# Shaping a minibinder for a translation initiation inhibitor

A phenylalanine on one of the target's helices is the landmark of this site, with a methionine a turn further along and a beta strand running nearby. The target is a translation initiation inhibitor from Pseudomonadota, and the binder is a 94-residue miniprotein. Every structure and binding change described here comes from computation, not experiment.

Target sequence: MMNNQAIFPADRHALYEQHGYSAAIRSGDLLFVSGQVGSRADGSAEPDFTAQVRLAFDNLKATLSAAGCGLEDLVDVTTFHTDPEKQFASVMEVKSEVFPSAPYPNWTAVGVNWLAGFDFEIKVIARVPSKVQ

Starting binder sequence: GEKPLKLLVYSFDAQGNLHLPPPLPDDSDRDRARRNKIIGQYLIFKVLNAVKQGASDEEIEAARREMVDHLREHLSPELREEQLALYRRLMAAR

Structure prediction before any mutation:
């Protein structure tokens, strides 16, 4: 069995430990990232939806960076949306900003009833670059 | 009461193609309208991406024609105007 390595972003390590889960787990050459939301440093939701999506990606980048990864290393993306019809155009706008060219990661978007006061969540799998041991 | 909207799931492949669930015989008018709204918005961003990526004039015009045809055929006049306004705003911002 491979030893899984828990990954925590530098500025939020205590928050993840307090809630009993890791921000990401590295297993071999894959990184499995817990769902990231558009939370401010105090845990509150960014109230502007498009800004909340951008902040979720910023928080994701922080966790990826702690594992030596960037958004270019993503292979699979799952997102959760409280109102996907109303939210689609904003999500497309941010997606085009953060993934400017093909090939894109596979992406599944799922409508849900509730995200604990947030409207958008992103969960990903990344491939860890060979330079990171 | 009224039939609730079905939960929405969609995906994008590695080439950026949108995949929606197939239309079903028991879809409500609201389910169908939502599907068409999503497709319209996606086609707008498909044009923008083609321009941003430096696609040929022929490819850009084909994407634009597909978008315009969808908006005219499948959206109410009010929603078509809303989406054309979105398109113009996004094109101006690039």
């Amino acid at each position: 069995m491979m030893n899984n390595q828990a990954i925590f972003p530098a500025d939020r390590h205590a928050l993840y430990e307090q809630h009993g889960y890791s921000a990401a787990i590295r297993s071999g050459d894959l990184l499995f990232v817990s769902g990231q939301v558009g939370s401010r440093a105090d845990g509150s939701a960014e109230p502007d939806f498009t800004a909340q999506v951008r902040l979720a990606f910023d928080n994701l980048k922080a966790t990826l960076s702690a594992a030596g990864c960037g958004l270019e290393d993503l292979v699979d993306v799952t997102t959760f949306h409280t109102d996907p019809e109303k939210q689609f155009a904003s999500v497309m706008e941010v997606k085009s900003e953060v993934f400017p060219s093909a090939p894109y990661p596979n992406w599944t978007a799922v409508g849900v009833n509730w995200l604990a006061g947030f409207d958008f969540e992103i969960k990903v799998i990344a491939r860890v670059p060979s330079k990171v041991q | 009461g009224e039939k609730p909207l079905k939960l929405l799931v969609y995906s994008f492949d590695a080439q950026g193609n949108l995949h929606l669930p197939p239309p079903l015989p028991d879809d409500s008018d609201r389910d169908r309208a939502r599907r068409n709204k999503i497709i319209g918005q996606y086609l707008i961003f498909k044009v923008l991406n083609a321009v941003k990526q430096g696609a040929s004039d022929e490819e850009i015009e084909a994407a634009r024609r597909e978008m315009v045809d969808h908006l005219r055929e499948h959206l109410s006049p009010e929603l078509r105007e809303e989406q054309l306004a979105l398109y113009r705003r996004l094109m101006a911002a690039r």

In the starting model, the binder's first strand and its flanking loops pair with the target's backbone at G111, A109, W107 and Y104. Binder Y10, F12, I38, Q41 and Y42 gather around the landmark, target F88, while binder K37 forms a salt bridge with target E85.

Each trial makes its swaps on the template, meaning the best design so far, and is compared with it. Swaps always name binder residues.

## Trial 1: V51→I + Q53→E

Both positions lie on the binder's first helix. V51 has no steady target contact, while Q53 hydrogen-bonds to the backbone of target P100 and rests against S101. What follows from enlarging the first and making the second acidic?

Prediction: Affinity is expected to stay about the same, so the template stands. I51 remains off the interface, and E53 only grazes target A102 and Y104. Glutamate lacks the amide that can donate a hydrogen bond to a backbone carbonyl, but that bond appears dispensable here.

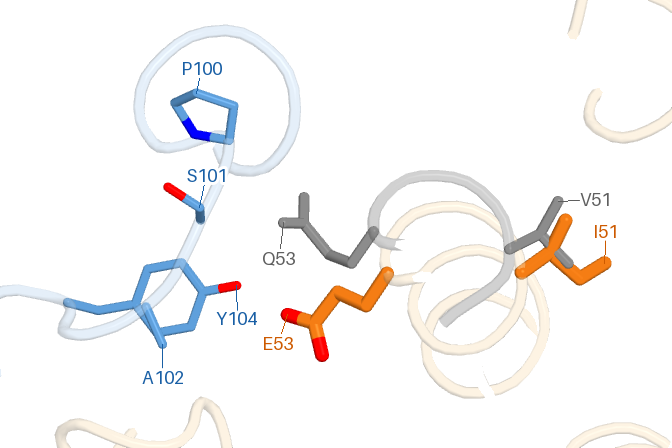
V51→I + Q53→E near target P100, S101, A102 and Y104, with old side chains in gray, new ones in orange and target residues in blue. Dashes in these pictures mark polar contacts in a single prediction; only those that persist from model to model count as bonds in the text.

## Trial 2: F12→R + F45→K

F12, on the binder's first strand, nestles among target F88, M92, K95 and W107 and shares a backbone hydrogen bond with W107. F45, on the first helix, covers target A89, M92 and E93. How do positive charges fare in place of these rings?

Prediction: The pair is expected to reduce affinity sharply and is dropped. The variant cannot be placed reliably on the target. Burying charges against a largely nonpolar patch is probably costly, though the two swaps cannot be judged separately.

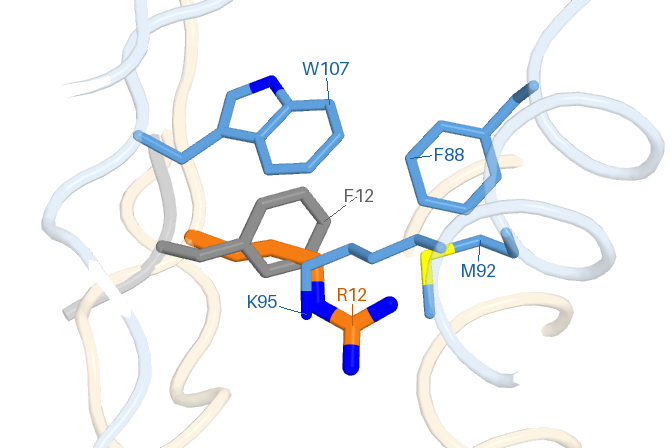
F12→R beside target F88, M92, K95 and W107, with the variant overlaid on the template's pose.

## Trial 3: L5→M

L5 sits in the binder's opening loop and just brushes target E85. What does a more flexible nonpolar side chain do here?

Prediction: No real change in affinity is expected, and the template keeps leucine. M5 brushes E85 just as lightly. Elsewhere, binder Q53 gains a hydrogen bond to target Y104, and binder K52 loses one to the backbone of target S96. Position 5 seems too peripheral for this swap to matter.

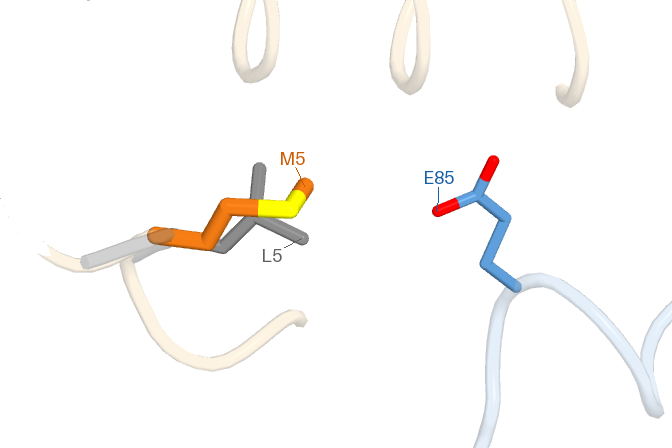
L5→M next to target E85.

## Trial 4: F12→Y

Binder F12 fills the space bounded by target F88, M92, K95 and W107. Tyrosine keeps the ring and adds a hydroxyl. How does the site respond?

Prediction: This single swap is expected to reduce affinity greatly, and it is set aside. No trustworthy bound arrangement emerges. The hydroxyl may crowd a snug pocket, or be buried without a hydrogen-bonding partner. An aromatic ring alone does not seem to be enough.

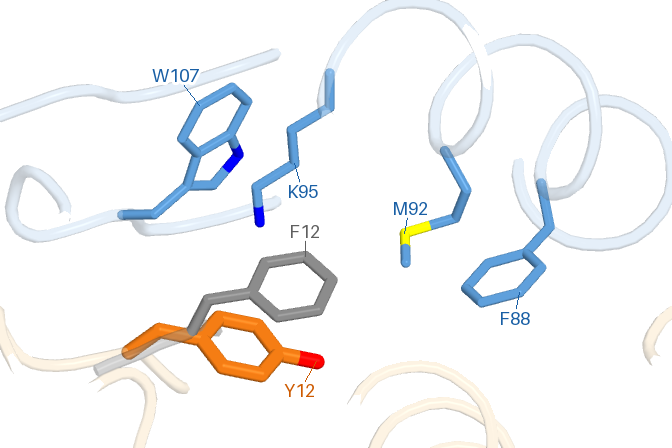
F12→Y with target F88, M92, K95 and W107.

## Trial 5: R34→H + F45→Y

On the binder's first helix, R34 leans on target E85, and F45 spans target A89, M92 and E93. What happens with a histidine at one and an added hydroxyl at the other?

Prediction: Together they are expected to reduce affinity, so the template is unchanged. H34 touches and hydrogen-bonds to target E85, which binder L5 now also meets. However, binder K37 loses its salt bridge to E85, binder L8 leaves target P84, and Y45 keeps M92 and E93 but loses A89. The new hydrogen bond apparently fails to offset these losses, which could stem from either swap.

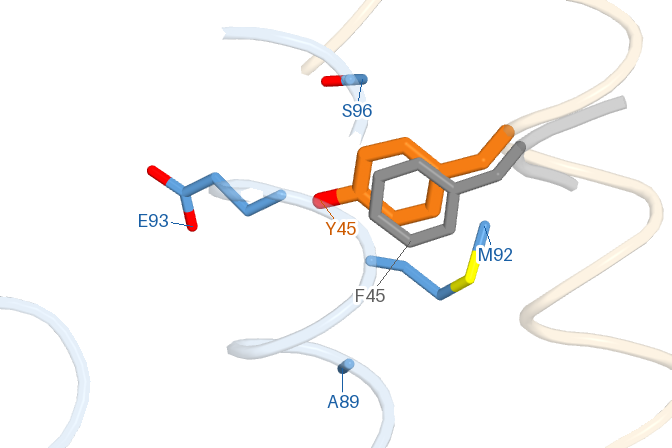
F45→Y with target A89, M92, E93 and S96.

## Trial 6: I38→V

I38 projects from the binder's first helix onto target F88. What is the effect of trimming it by one carbon?

Prediction: Expected affinity hardly moves, and isoleucine stays. V38 still meets F88 and also touches target E85, while binder K52 loses its bond to the backbone of target S96. Either branched, nonpolar side chain seems able to cover this side of the ring.

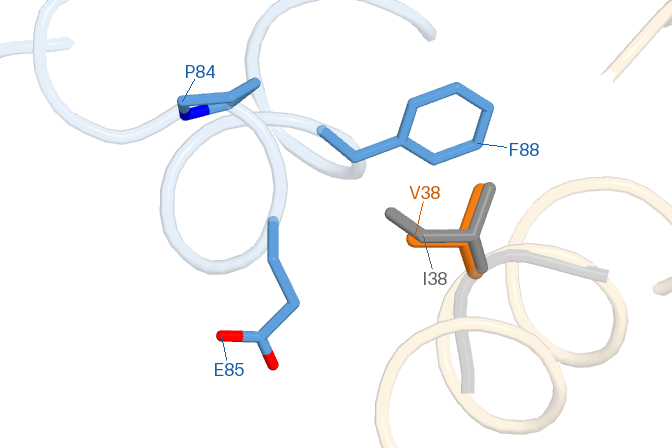
I38→V with target P84, E85 and F88.

## Trial 7: F45→R + K52→R

Binder F45 lies across target A89, M92 and E93. Two turns along the same helix, K52 hydrogen-bonds to the backbone of target S96. How does arginine do at both positions?

Prediction: These swaps are expected to reduce affinity severely, and neither is kept. R45 reaches M92 and E93 but loses A89 and forms no salt bridge, while R52 only skims S96. The K52 bond vanished at little cost in trials 3 and 6, which points suspicion toward position 45, although no variant changes it alone.

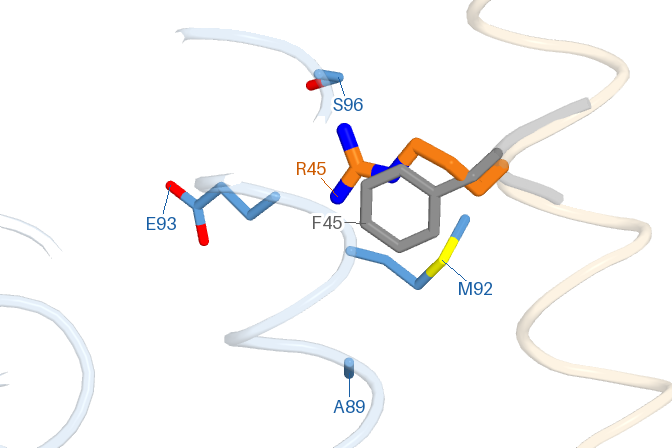
F45→R with target A89, M92, E93 and S96.

## Trial 8: F12→L + Q15→E

Binder F12 contacts target F88, M92, K95 and W107, whereas Q15, in a nearby binder loop, grazes target Y104. What comes of a smaller nonpolar residue at 12 and an acid at 15?

Prediction: The combination is expected to reduce affinity and is not carried forward. L12 keeps K95, W107 and the backbone hydrogen bond, but no longer reaches F88 or M92. E15 still grazes Y104. An underfilled pocket is a plausible cause, though this trial cannot separate the swaps.

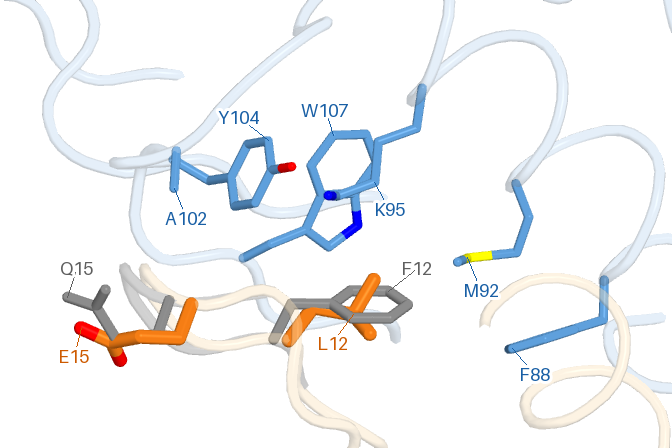
F12→L + Q15→E with target F88, M92, K95, A102, Y104 and W107.

## Trial 9: D13→Q

D13, on the binder's first strand, makes only glancing contact with target Y104, P105 and N106. What does a longer, neutral side chain change?

Prediction: Glutamine is expected to reduce affinity drastically, so aspartate remains. The variant has no dependable position on the target, which the light contacts of D13 do not explain. One possibility is that aspartate stabilizes the adjoining binder turn, helping align the strand for pairing.

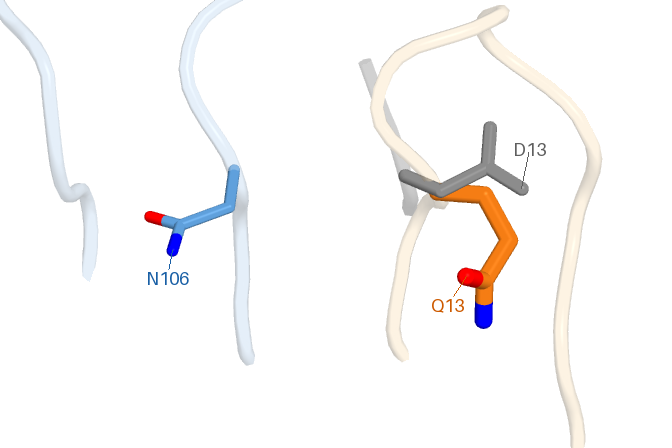
D13→Q beside target N106.

## Trial 10: G16→L + L86→V

G16, on the binder's second strand, lies just within reach of target Y104. L86, on its third helix, brushes target A89. What results from adding bulk at the first and removing some at the second?

Prediction: The pair is expected to reduce affinity by a wide margin, and the template stays. L16 settles against Y104, and V86 has no steady target contact. At target E85, binder R34 gains a salt bridge and I38 a contact, but K37 loses its bridge. Binder L8 and F45 slip off target P84 and A89, respectively. Glycine may permit a backbone shape that leucine resists, though V86 could also contribute.

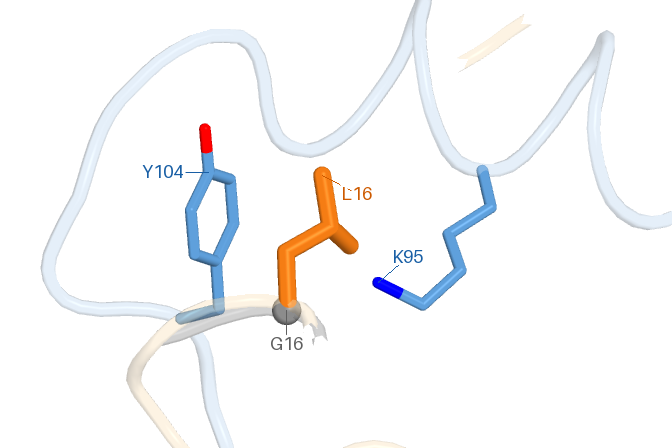
G16→L with target K95 and Y104.

## Trial 11: L71→W

L71 belongs to the binder's second helix and has no steady contact with the target. What does a large aromatic side chain do there?

Prediction: Tryptophan is expected to enhance affinity, and this variant becomes the template. W71 makes no steady target contact either, so the contacts offer no explanation. It may improve packing within the binder and steady the helices behind the binding face.

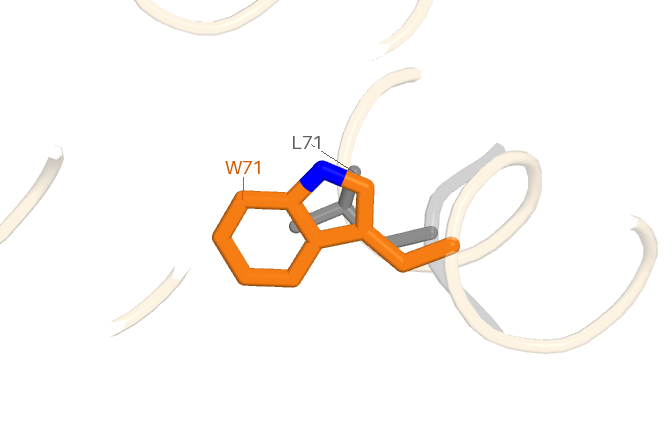
L71→W, with no target residue close enough to be drawn.

## Trial 12: L24→A + L48→Y

Neither L24, in a binder loop, nor L48, on the first helix, steadily touches the target. How does the design fare with one shortened and the other made aromatic?

Prediction: This pair is expected to enhance affinity, and both swaps join W71 in the template. A24 stays off the interface, and Y48 only grazes target S96. Elsewhere, binder L7 now rests on target G111, while binder N49 and Q53 gain hydrogen bonds to target S96 and Y104, respectively. The binder may be seated better overall, but neither swap can take the credit alone.

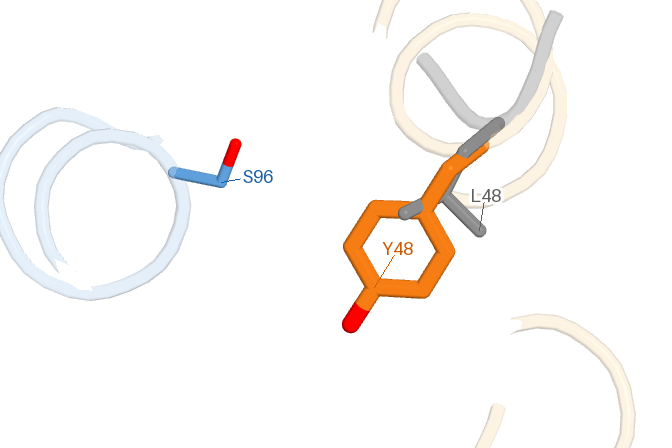
L48→Y near target S96.

## Trial 13: L7→P + Q41→L

L7, in the binder's opening loop, rests on target G111, and Q41, on its first helix, touches target F88. What do a rigid proline and a nonpolar leucine bring?

Prediction: Affinity is expected to be roughly unchanged, and the template is retained. P7 has no steady target contact, while L41 meets both F88 and A89 of the target. A loss and a gain may cancel, or both may be minor.

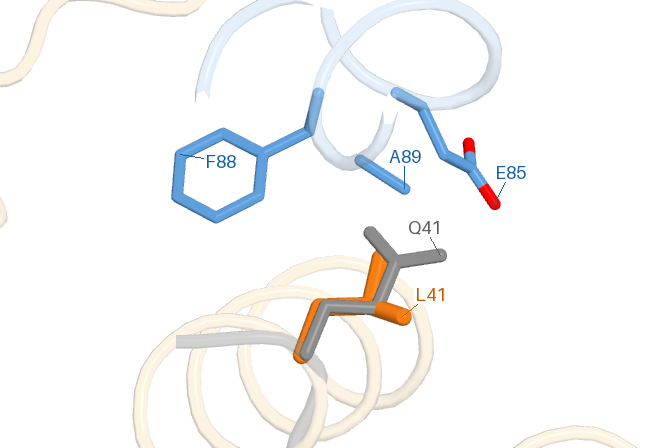
Q41→L with target E85, F88 and A89.

## Trial 14: L7→R + Q41→K

The template still has L7 against target G111 and Q41 against target F88. What if both positions become positively charged?

Prediction: The expected affinity is about level with the template's, so neither swap is adopted. R7 only brushes target N113. K41 keeps the F88 contact and adds a salt bridge and a hydrogen bond to target E85, the latter to its backbone. Binder I38 also meets E85, and binder L86 meets target A89. An exposed salt bridge may barely repay the cost of displacing water. Glutamine, leucine and lysine all touch F88, suggesting that a stretch of carbon chain suffices at 41.

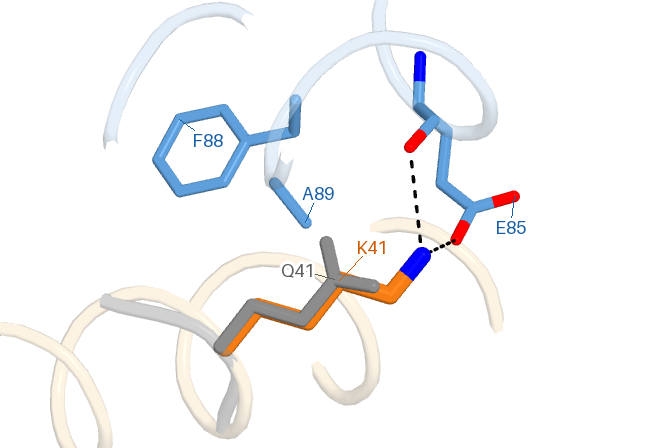
Q41→K with target E85, F88 and A89.

## Trial 15: F12→I + Y42→W

Binder F12 sits among target F88, M92, K95 and W107, and Y42, on the first helix, also presses on F88. What follows from shrinking one and enlarging the other?

Prediction: These swaps are expected to reduce affinity and are left behind. I12 keeps M92, K95 and the backbone bond to W107, but loses its packing against F88 and W107. W42 still touches F88, and binder Y10 picks up target M92. Like leucine, isoleucine probably fills the pocket less fully than a flat ring, although W42 may share responsibility.

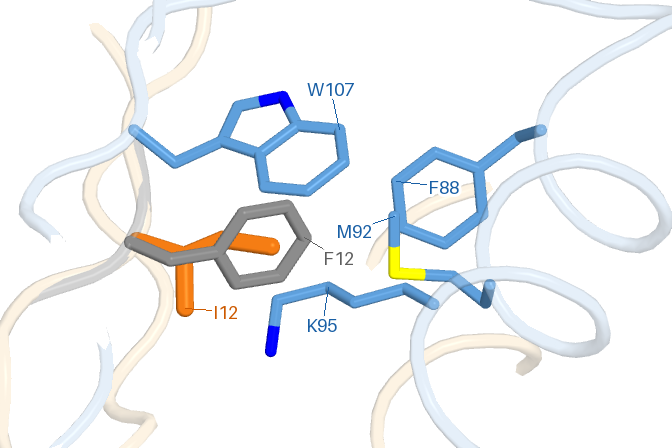
F12→I with target F88, M92, K95 and W107.

## Trial 16: Q15→E

Binder Q15 lightly touches target A102 and Y104 from its loop. What does glutamate do here by itself?

Prediction: The swap is expected to leave affinity much as it was, and glutamine stays. E15 grazes only Y104. Although the template has since changed, this suggests that F12→L caused the decline in trial 8.

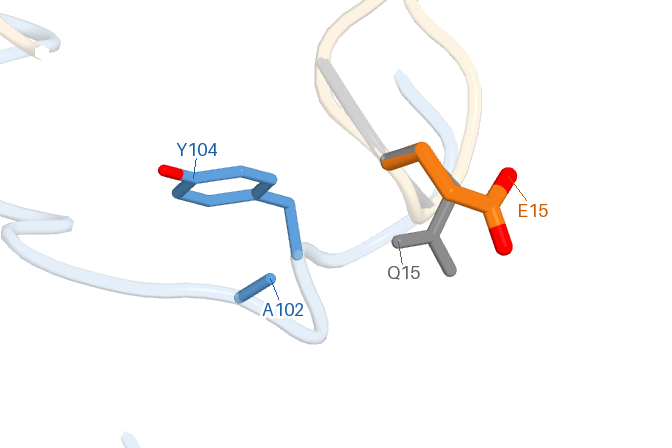
Q15→E near target A102 and Y104.

## The resulting design

The best design is the template from trial 12, carrying L24→A + L48→Y + L71→W. It is expected to enhance affinity greatly over the start, and its interface is modelled with confidence. That model also shows binder L18 against target F88, binder L90 against target E93, and a salt bridge from binder R89 to E93.

Final binder sequence: GEKPLKLLVYSFDAQGNLHLPPPAPDDSDRDRARRNKIIGQYLIFKVYNAVKQGASDEEIEAARREMVDHWREHLSPELREEQLALYRRLMAAR

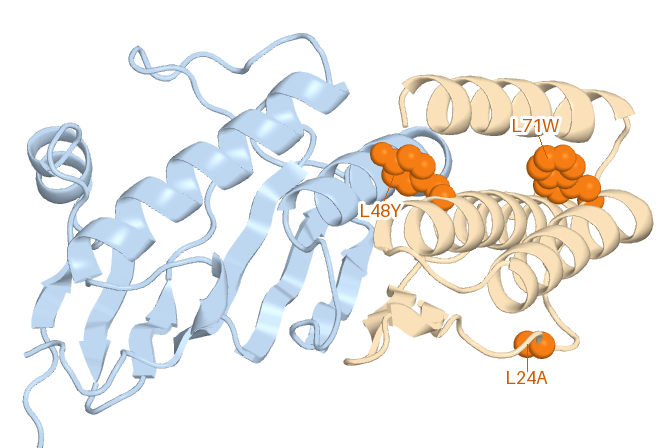
The final complex, with the target in pale blue, the binder in pale orange and side chains that differ from the start as orange spheres.

## What this target wants from a binder

The predictions favor backbone pairing through binder L8, Y10, F12 and A14, combined with a mostly nonpolar cover over target F88 and M92. Phenylalanine is preferred at binder position 12, where even tyrosine is strongly disfavored and smaller nonpolar residues appear to fall short. Phenylalanine also looks best at 45, though alternatives were only tried alongside other swaps. Around target F88, binder Y10 and Y42 supply rings, position 38 accepts isoleucine or valine, and 41 appears tolerant.

The predictions also favor keeping binder D13 and, less certainly, G16 and the K37 salt bridge to target E85. They argue against charges at 12 and 45, and give no reward for extra polar bonds to target E85. Binder positions 5, 7, 15, 51 and 53 seem to allow some freedom. The expected gains come from positions that hardly touch the target: tryptophan at 71, and alanine at 24 together with tyrosine at 48.